# Editing a nanobody against a ribonuclease P protein

A phenylalanine on a helix, beside a stretch of beta sheet, is the landmark of this site on the ribonuclease P protein component from Flavobacteriaceae. The binder is a nanobody, with loops CDR1, CDR2 and CDR3 on a supporting framework. All structures and binding effects here are computed, and none is measured.

Target sequence: MDQSLGIEQRLKNKILIGKLFSQGSSVSKYPLRLVYLKTEHNPETTIKVAVSVSKRSFKKAVDRNRIKRLIREVYRLNKILFTEQVAGESYAFIFLYTGREMPVFDELQNTLVKLSEKFKQQLNT

Starting nanobody: EVQLVESGGRLVRTGGSLRLSCAASGRTDNIIAMGWFRQAPGKEREVVAAIIIILDAPWHADFVKGRFTISRDNAKNTVYLQMNSLKPEDTAVYYCAAKAHNEELDRNVFYWGQGTQVTVSS

Residues are numbered sequentially along each chain, not by an antibody convention. At the start, the landmark Phe21 lies against the binder's Ala33, Phe37, Val47, Ala50, Lys99 and Phe110. Each round edits the parent, meaning the best nanobody so far, and only favored edits are carried forward.

Round 1. Problem: What does asparagine in place of Asp56, in CDR2, do? Solution: Computed binding goes up, and this design becomes the parent. Neither side chain holds a steady target contact, though the binder's Phe110 now reaches target Ser22. Removing a negative charge may help indirectly.

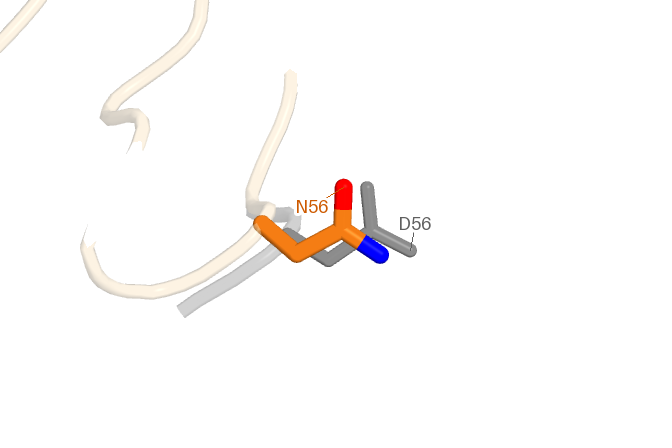
Asparagine (orange) in place of Asp56 (gray), with no target residue, otherwise shown in blue, near enough to draw. In every panel, a dashed line is a polar contact in that particular model; the text counts only contacts that most of the models share.

Round 2. Problem: How does the design fare with glycine in place of Ala33 in CDR1 and phenylalanine in place of His101 in CDR3? Solution: The calculation disfavors the pair and cannot place the binder reliably. In the parent, Ala33 rests on target Phe21, while His101 hydrogen-bonds to target Ser26 and lies against Ser26, Val27, Ser28 and Arg33. Either edit could be responsible.

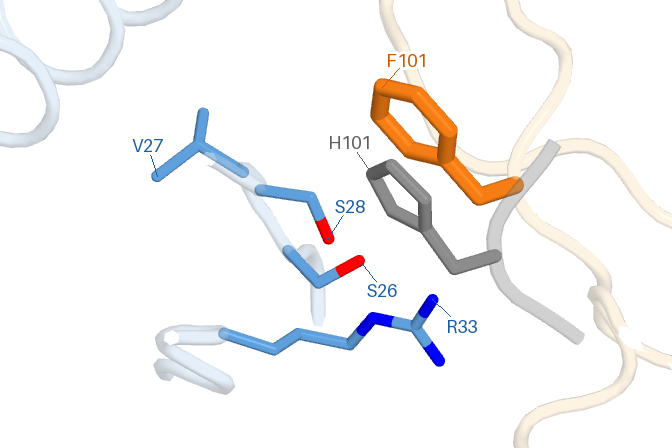
Phenylalanine in place of His101, with target Ser26, Val27, Ser28 and Arg33.

Round 3. Problem: What about phenylalanine in place of His101 alone? Solution: Computed binding goes down sharply, and the bound arrangement is again uncertain. Phenylalanine keeps a flat ring but lacks histidine's nitrogens, so losing the hydrogen bond to target Ser26 is a plausible cause.

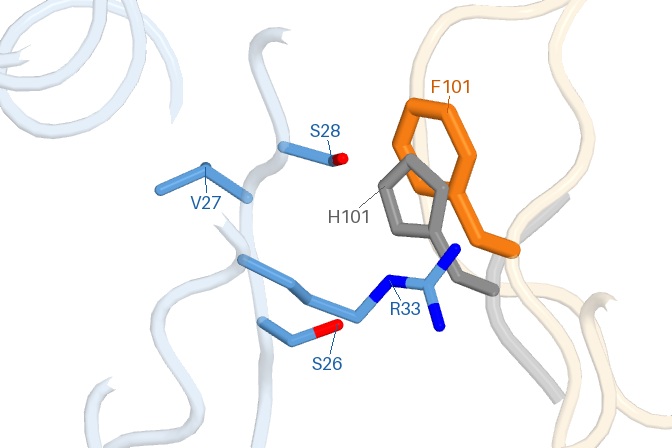
Phenylalanine in place of His101, beside target Ser26, Val27, Ser28 and Arg33.

Round 4. Problem: What follows from valine in place of Met34 in CDR1 and glutamine in place of Asp106 in CDR3? Solution: The pair is strongly disfavored by the calculation, which finds no dependable complex. Met34 only grazes target Phe21. Asp106 does much more on the target: it touches Val27, forms a salt bridge with Lys118, hydrogen-bonds to the Ser28 backbone, and bonds through its own backbone to Gln122. Its lost charge is a suspect, but the edits are not separated.

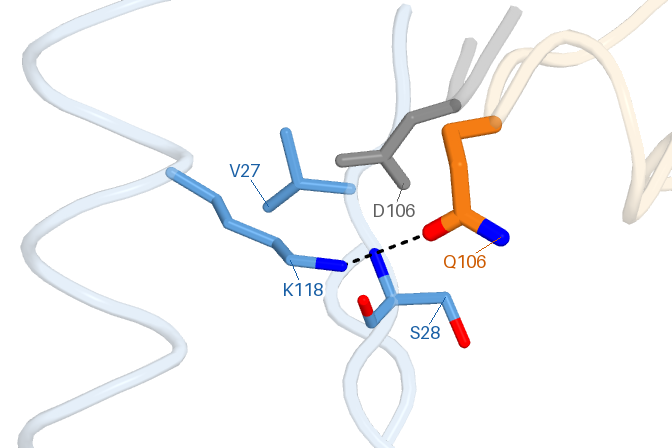
Glutamine in place of Asp106, with target Val27, Ser28 and Lys118.

Round 5. Problem: How does aspartate in place of Asn108, in CDR3, compare with the parent? Solution: Computed binding goes down. Aspartate still lies along target Ser25 and Ser26 and hydrogen-bonds to Ser26, but the bond to the Gly24 backbone disappears, probably because it needs asparagine's amide as a donor. The binder's His101 also loses its bond to target Ser26 and its contact with Val27 and Ser28.

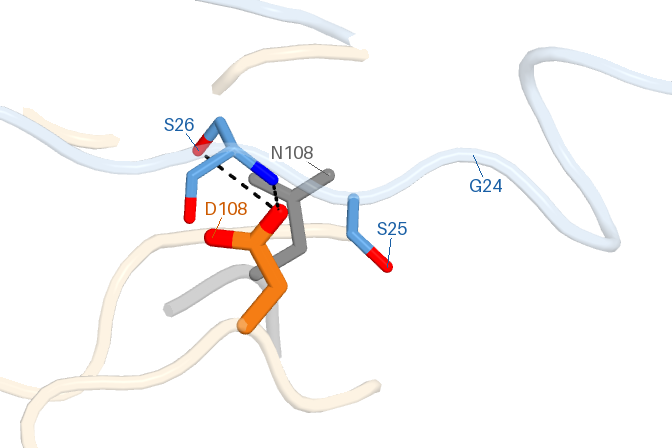
Aspartate in place of Asn108, with target Gly24, Ser25 and Ser26.

Round 6. Problem: What happens with alanine in place of Pro58 in CDR2, together with phenylalanine in place of His101? Solution: Computed binding goes far down, leaving no trustworthy model of the contacts. Pro58 sits at the fringe, just brushing target Ile17. The His101 edit is damaging alone, and alanine does not rescue it.

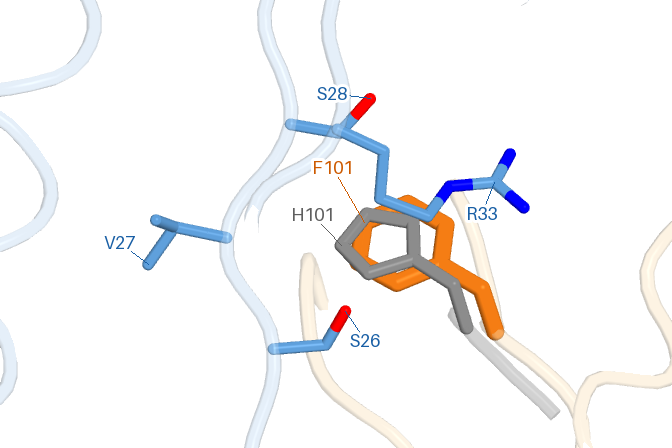
Phenylalanine in place of His101, near target Ser26, Val27, Ser28 and Arg33.

Round 7. Problem: What is the effect of proline in place of Ile52, in CDR2? Solution: The calculation strongly disfavors it and settles on no clear binding mode. Isoleucine fits against Ile17 and Phe21 on the target helix. Proline has less reach and restricts the backbone, so it may both vacate this hydrophobic patch and distort the loop.

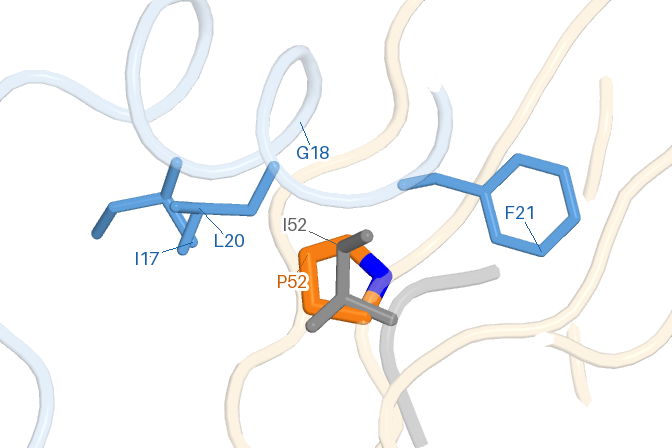
Proline in place of Ile52, with target Ile17, Gly18, Leu20 and Phe21.

Round 8. Problem: What does glutamate in place of Asp106 do? Solution: Computed binding goes down steeply, and the binder's position becomes doubtful. The negative charge remains, so charge alone is not enough. Aspartate's shorter reach probably lets it meet target Lys118 and the Ser28 backbone at once.

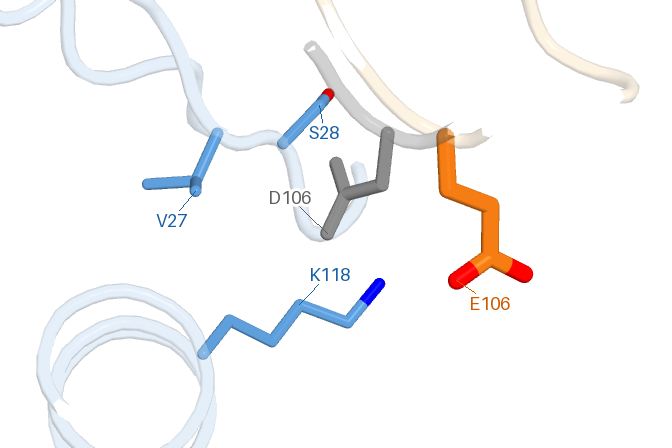
Glutamate in place of Asp106, laid onto the parent's pose beside target Val27, Ser28 and Lys118.

Round 9. Problem: How does leucine in place of His101 fare? Solution: It is heavily disfavored by the calculation, with no reliable structure to inspect. Like phenylalanine, leucine has no side-chain group to hydrogen-bond with target Ser26. Both results suggest that hydrophobic bulk alone does not suit this largely polar patch.

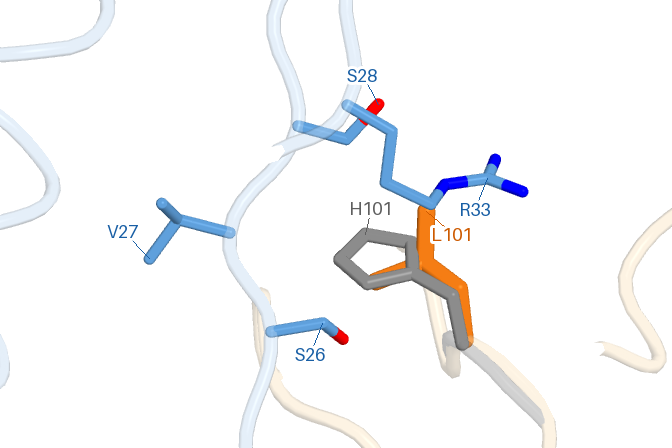
Leucine in place of His101, laid onto the parent's pose beside target Ser26, Val27, Ser28 and Arg33.

Round 10. Problem: What comes of leucine in place of Ile54, in CDR2? Solution: Computed binding goes down a long way, and leucine's contacts cannot be assigned. The parent's isoleucine nestles against target Ile94 and Leu96 while its backbone hydrogen-bonds to target Ser52. Since the two side chains are isomers, the position of the branch probably matters for this fit.

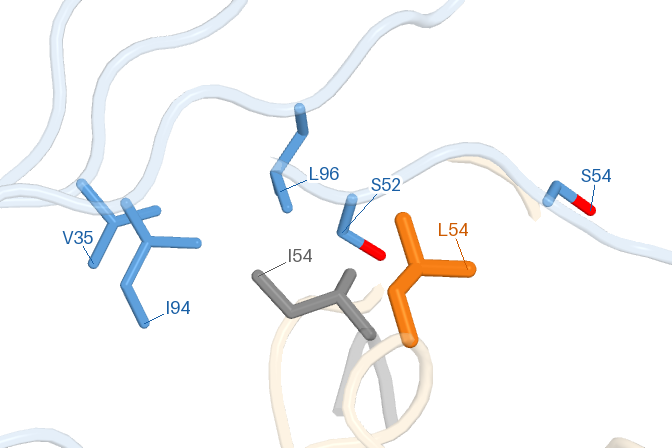
Leucine in place of Ile54, with target Val35, Ser52, Ser54, Ile94 and Leu96.

Round 11. Problem: What about tryptophan in place of Asp106? Solution: The calculation strongly disfavors the edit and yields no convincing complex. A large neutral ring cannot form the salt bridge to target Lys118 and may crowd Val27 and Ser28. Together with the glutamate result, this points to a need for a short acid.

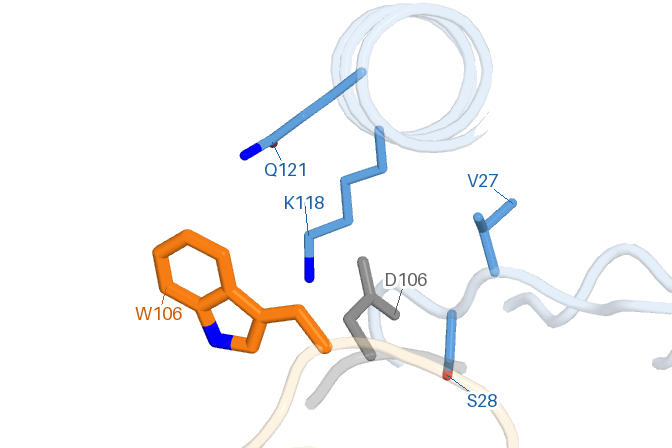
Tryptophan in place of Asp106, with target Val27, Ser28, Lys118 and Gln121.

Round 12. Problem: What changes with histidine in place of Arg107, in CDR3? Solution: Computed binding goes down. Both residues make only glancing contact with target Ser26 and Gln122, so the contacts do not explain the loss.

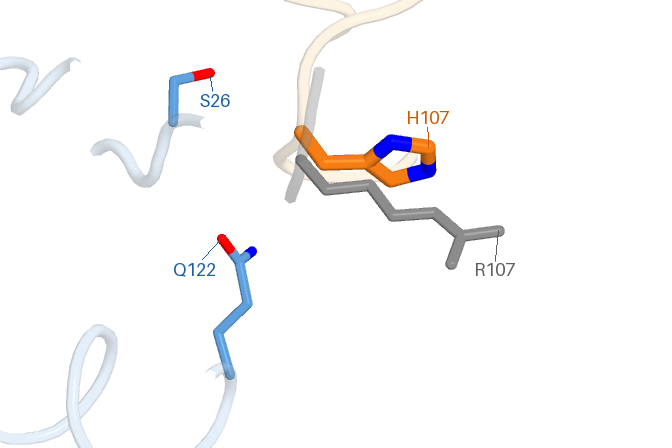
Histidine in place of Arg107, with target Ser26 and Gln122.

Round 13. Problem: How does the design respond to tyrosine in place of Met34? Solution: Computed binding goes down sharply, and no placement is dependable. Methionine hardly meets target Phe21, but this position usually points into a nanobody's core. A rigid ring there may disturb the support beneath the loops.

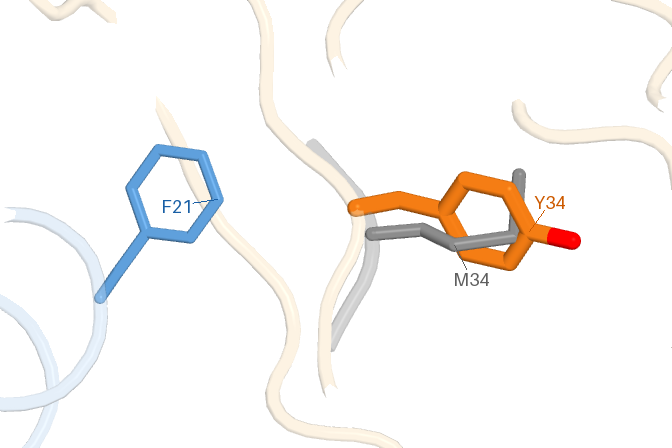
Tyrosine in place of Met34, with target Phe21.

Round 14. Problem: What results from phenylalanine in place of Gly35 in CDR1 and glutamate in place of Leu55 in CDR2? Solution: The calculation disfavors the pair by a wide margin and leaves the interface unresolved. In the parent, Gly35 lies just within reach of target Phe21, and Leu55 leans on target Ile94. A new ring could crowd Phe21, and a charge would suit Ile94 poorly, but neither edit is isolated.

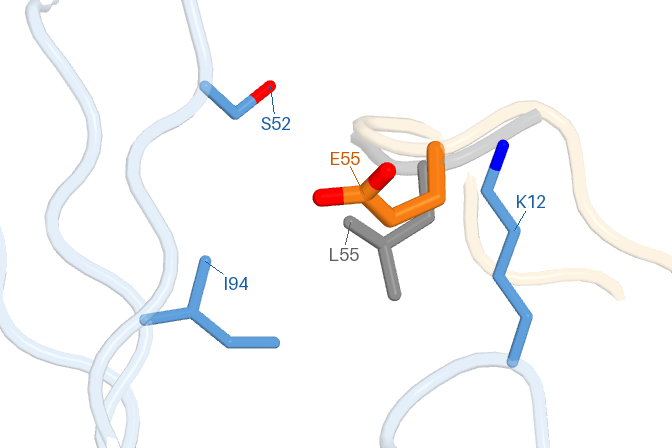
Glutamate in place of Leu55, laid onto the parent's pose beside target Lys12, Ser52 and Ile94.

Round 15. Problem: What does glycine in place of Ala33 do alone? Solution: The calculation favors it, and it joins Asn56 in the parent. Glycine gives up most of alanine's contact with target Phe21, and the binder's Phe110 leaves target Ser22. In exchange, the binder's Ile52 reaches target Leu20 and its Ala57 reaches target Ile17. Removing a methyl group may let CDR2 settle closer to the helix. The loss in round 2 therefore appears to come from the His101 edit.

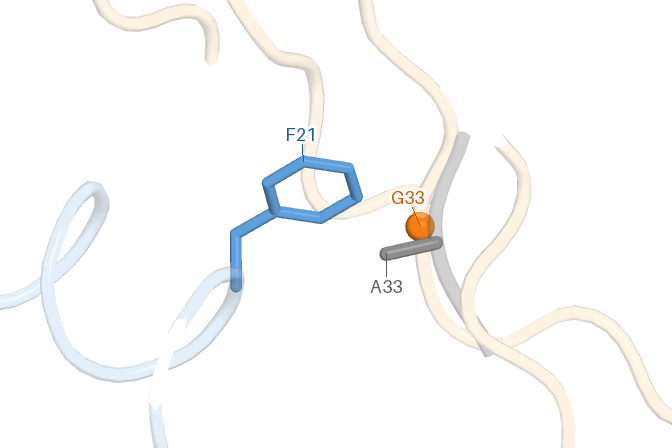
Glycine in place of Ala33, with target Phe21.

Round 16. Problem: How does leucine in place of Trp59, in CDR2, fare? Solution: Computed binding goes far down, with no well-defined complex. Tryptophan covers Lys14, Ile17 and Gly18 on the target helix and hydrogen-bonds to the Lys14 backbone. Leucine has neither the broad face nor the ring NH, and either loss could matter.

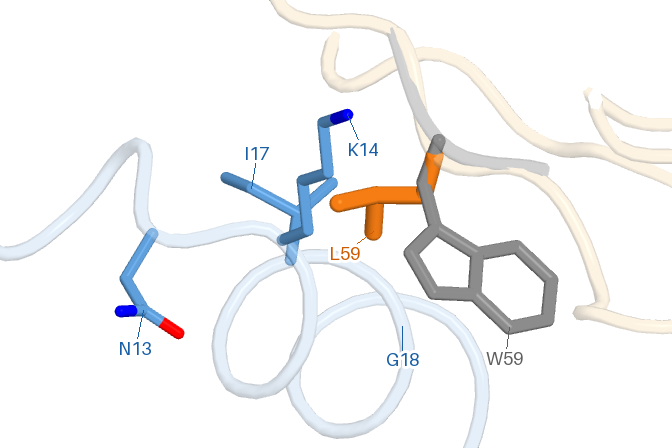
Leucine in place of Trp59, laid onto the parent's pose beside target Asn13, Lys14, Ile17 and Gly18.

Round 17. Problem: What happens with threonine in place of Pro58 in CDR2 and leucine in place of Lys99 in CDR3? Solution: Computed binding goes up greatly, and both edits enter the parent. Threonine, like proline, only skims target Ile17. Leucine keeps lysine's contact with target Phe21 but gives up its hydrogen bonds to the backbone of Phe21, Ser22 and Gly24. Leucine may avoid the cost of burying a charge, or threonine may relax the backbone, and the gain cannot be assigned to either alone.

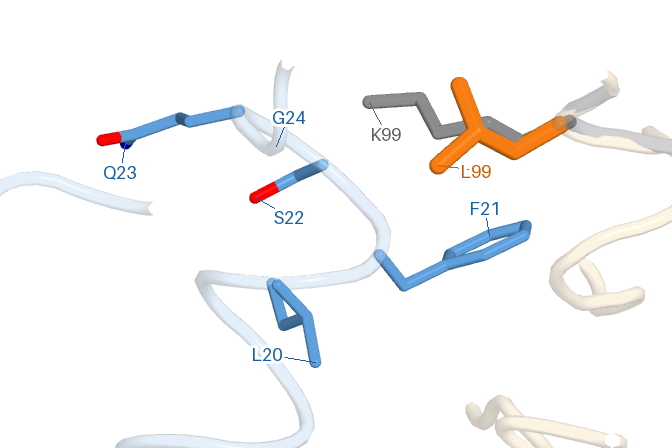
Leucine in place of Lys99, with target Leu20, Phe21, Ser22, Gln23 and Gly24.

Round 18. Problem: What does aspartate in place of Asn108 do in this parent? Solution: It is strongly disfavored by the calculation and, unlike in round 5, gives no reliable arrangement. The parent's asparagine still hydrogen-bonds to target Ser26 and the Gly24 backbone, so the missing amide donor is again a likely cause. The penalty may be larger because Lys99 no longer secures the same stretch of target backbone.

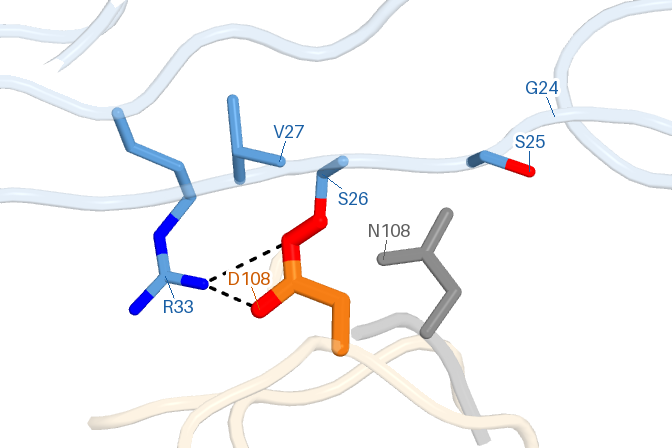
Aspartate in place of Asn108, with target Gly24, Ser25, Ser26, Val27 and Arg33.

The best design is that of round 17, with glycine in place of Ala33, asparagine in place of Asp56, threonine in place of Pro58 and leucine in place of Lys99. Its computed binding is far above the starting nanobody's, and its interface is predicted with confidence.

Final nanobody: EVQLVESGGRLVRTGGSLRLSCAASGRTDNIIGMGWFRQAPGKEREVVAAIIIILNATWHADFVKGRFTISRDNAKNTVYLQMNSLKPEDTAVYYCAALAHNEELDRNVFYWGQGTQVTVSS

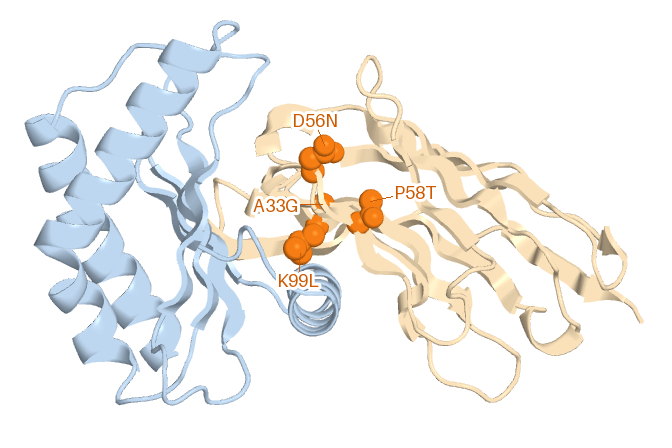
The final complex, with the target pale blue, the binder pale orange and side chains that differ from the start as orange spheres.

Around target Phe21, the predictions favor a hydrophobic cradle made of the binder's Phe37, Val47, Ala50, Ile52, Leu99 and Phe110, with Gly33 leaving room. Leu99 is supported only in combination with Thr58. In CDR2 they favor Trp59's broad, hydrogen-bonding ring on the target helix, Ile54's branched shape on the target's Val35, Ile94 and Leu96, and neutral asparagine over aspartate at position 56.

Along the target's Gly24 to Ser28, they favor precise polar partners from CDR3: histidine at 101 for Ser26, a short acid at 106 for the Ser28 backbone and nearby Lys118, and an amide at 108 for Gly24. They argue against purely hydrophobic residues at binder position 101, longer side chains at 106, aspartate at 108, proline at 52, and leucine at 54 or 59. They also favor keeping the binder's Met34 and Arg107, although both make little contact with the target.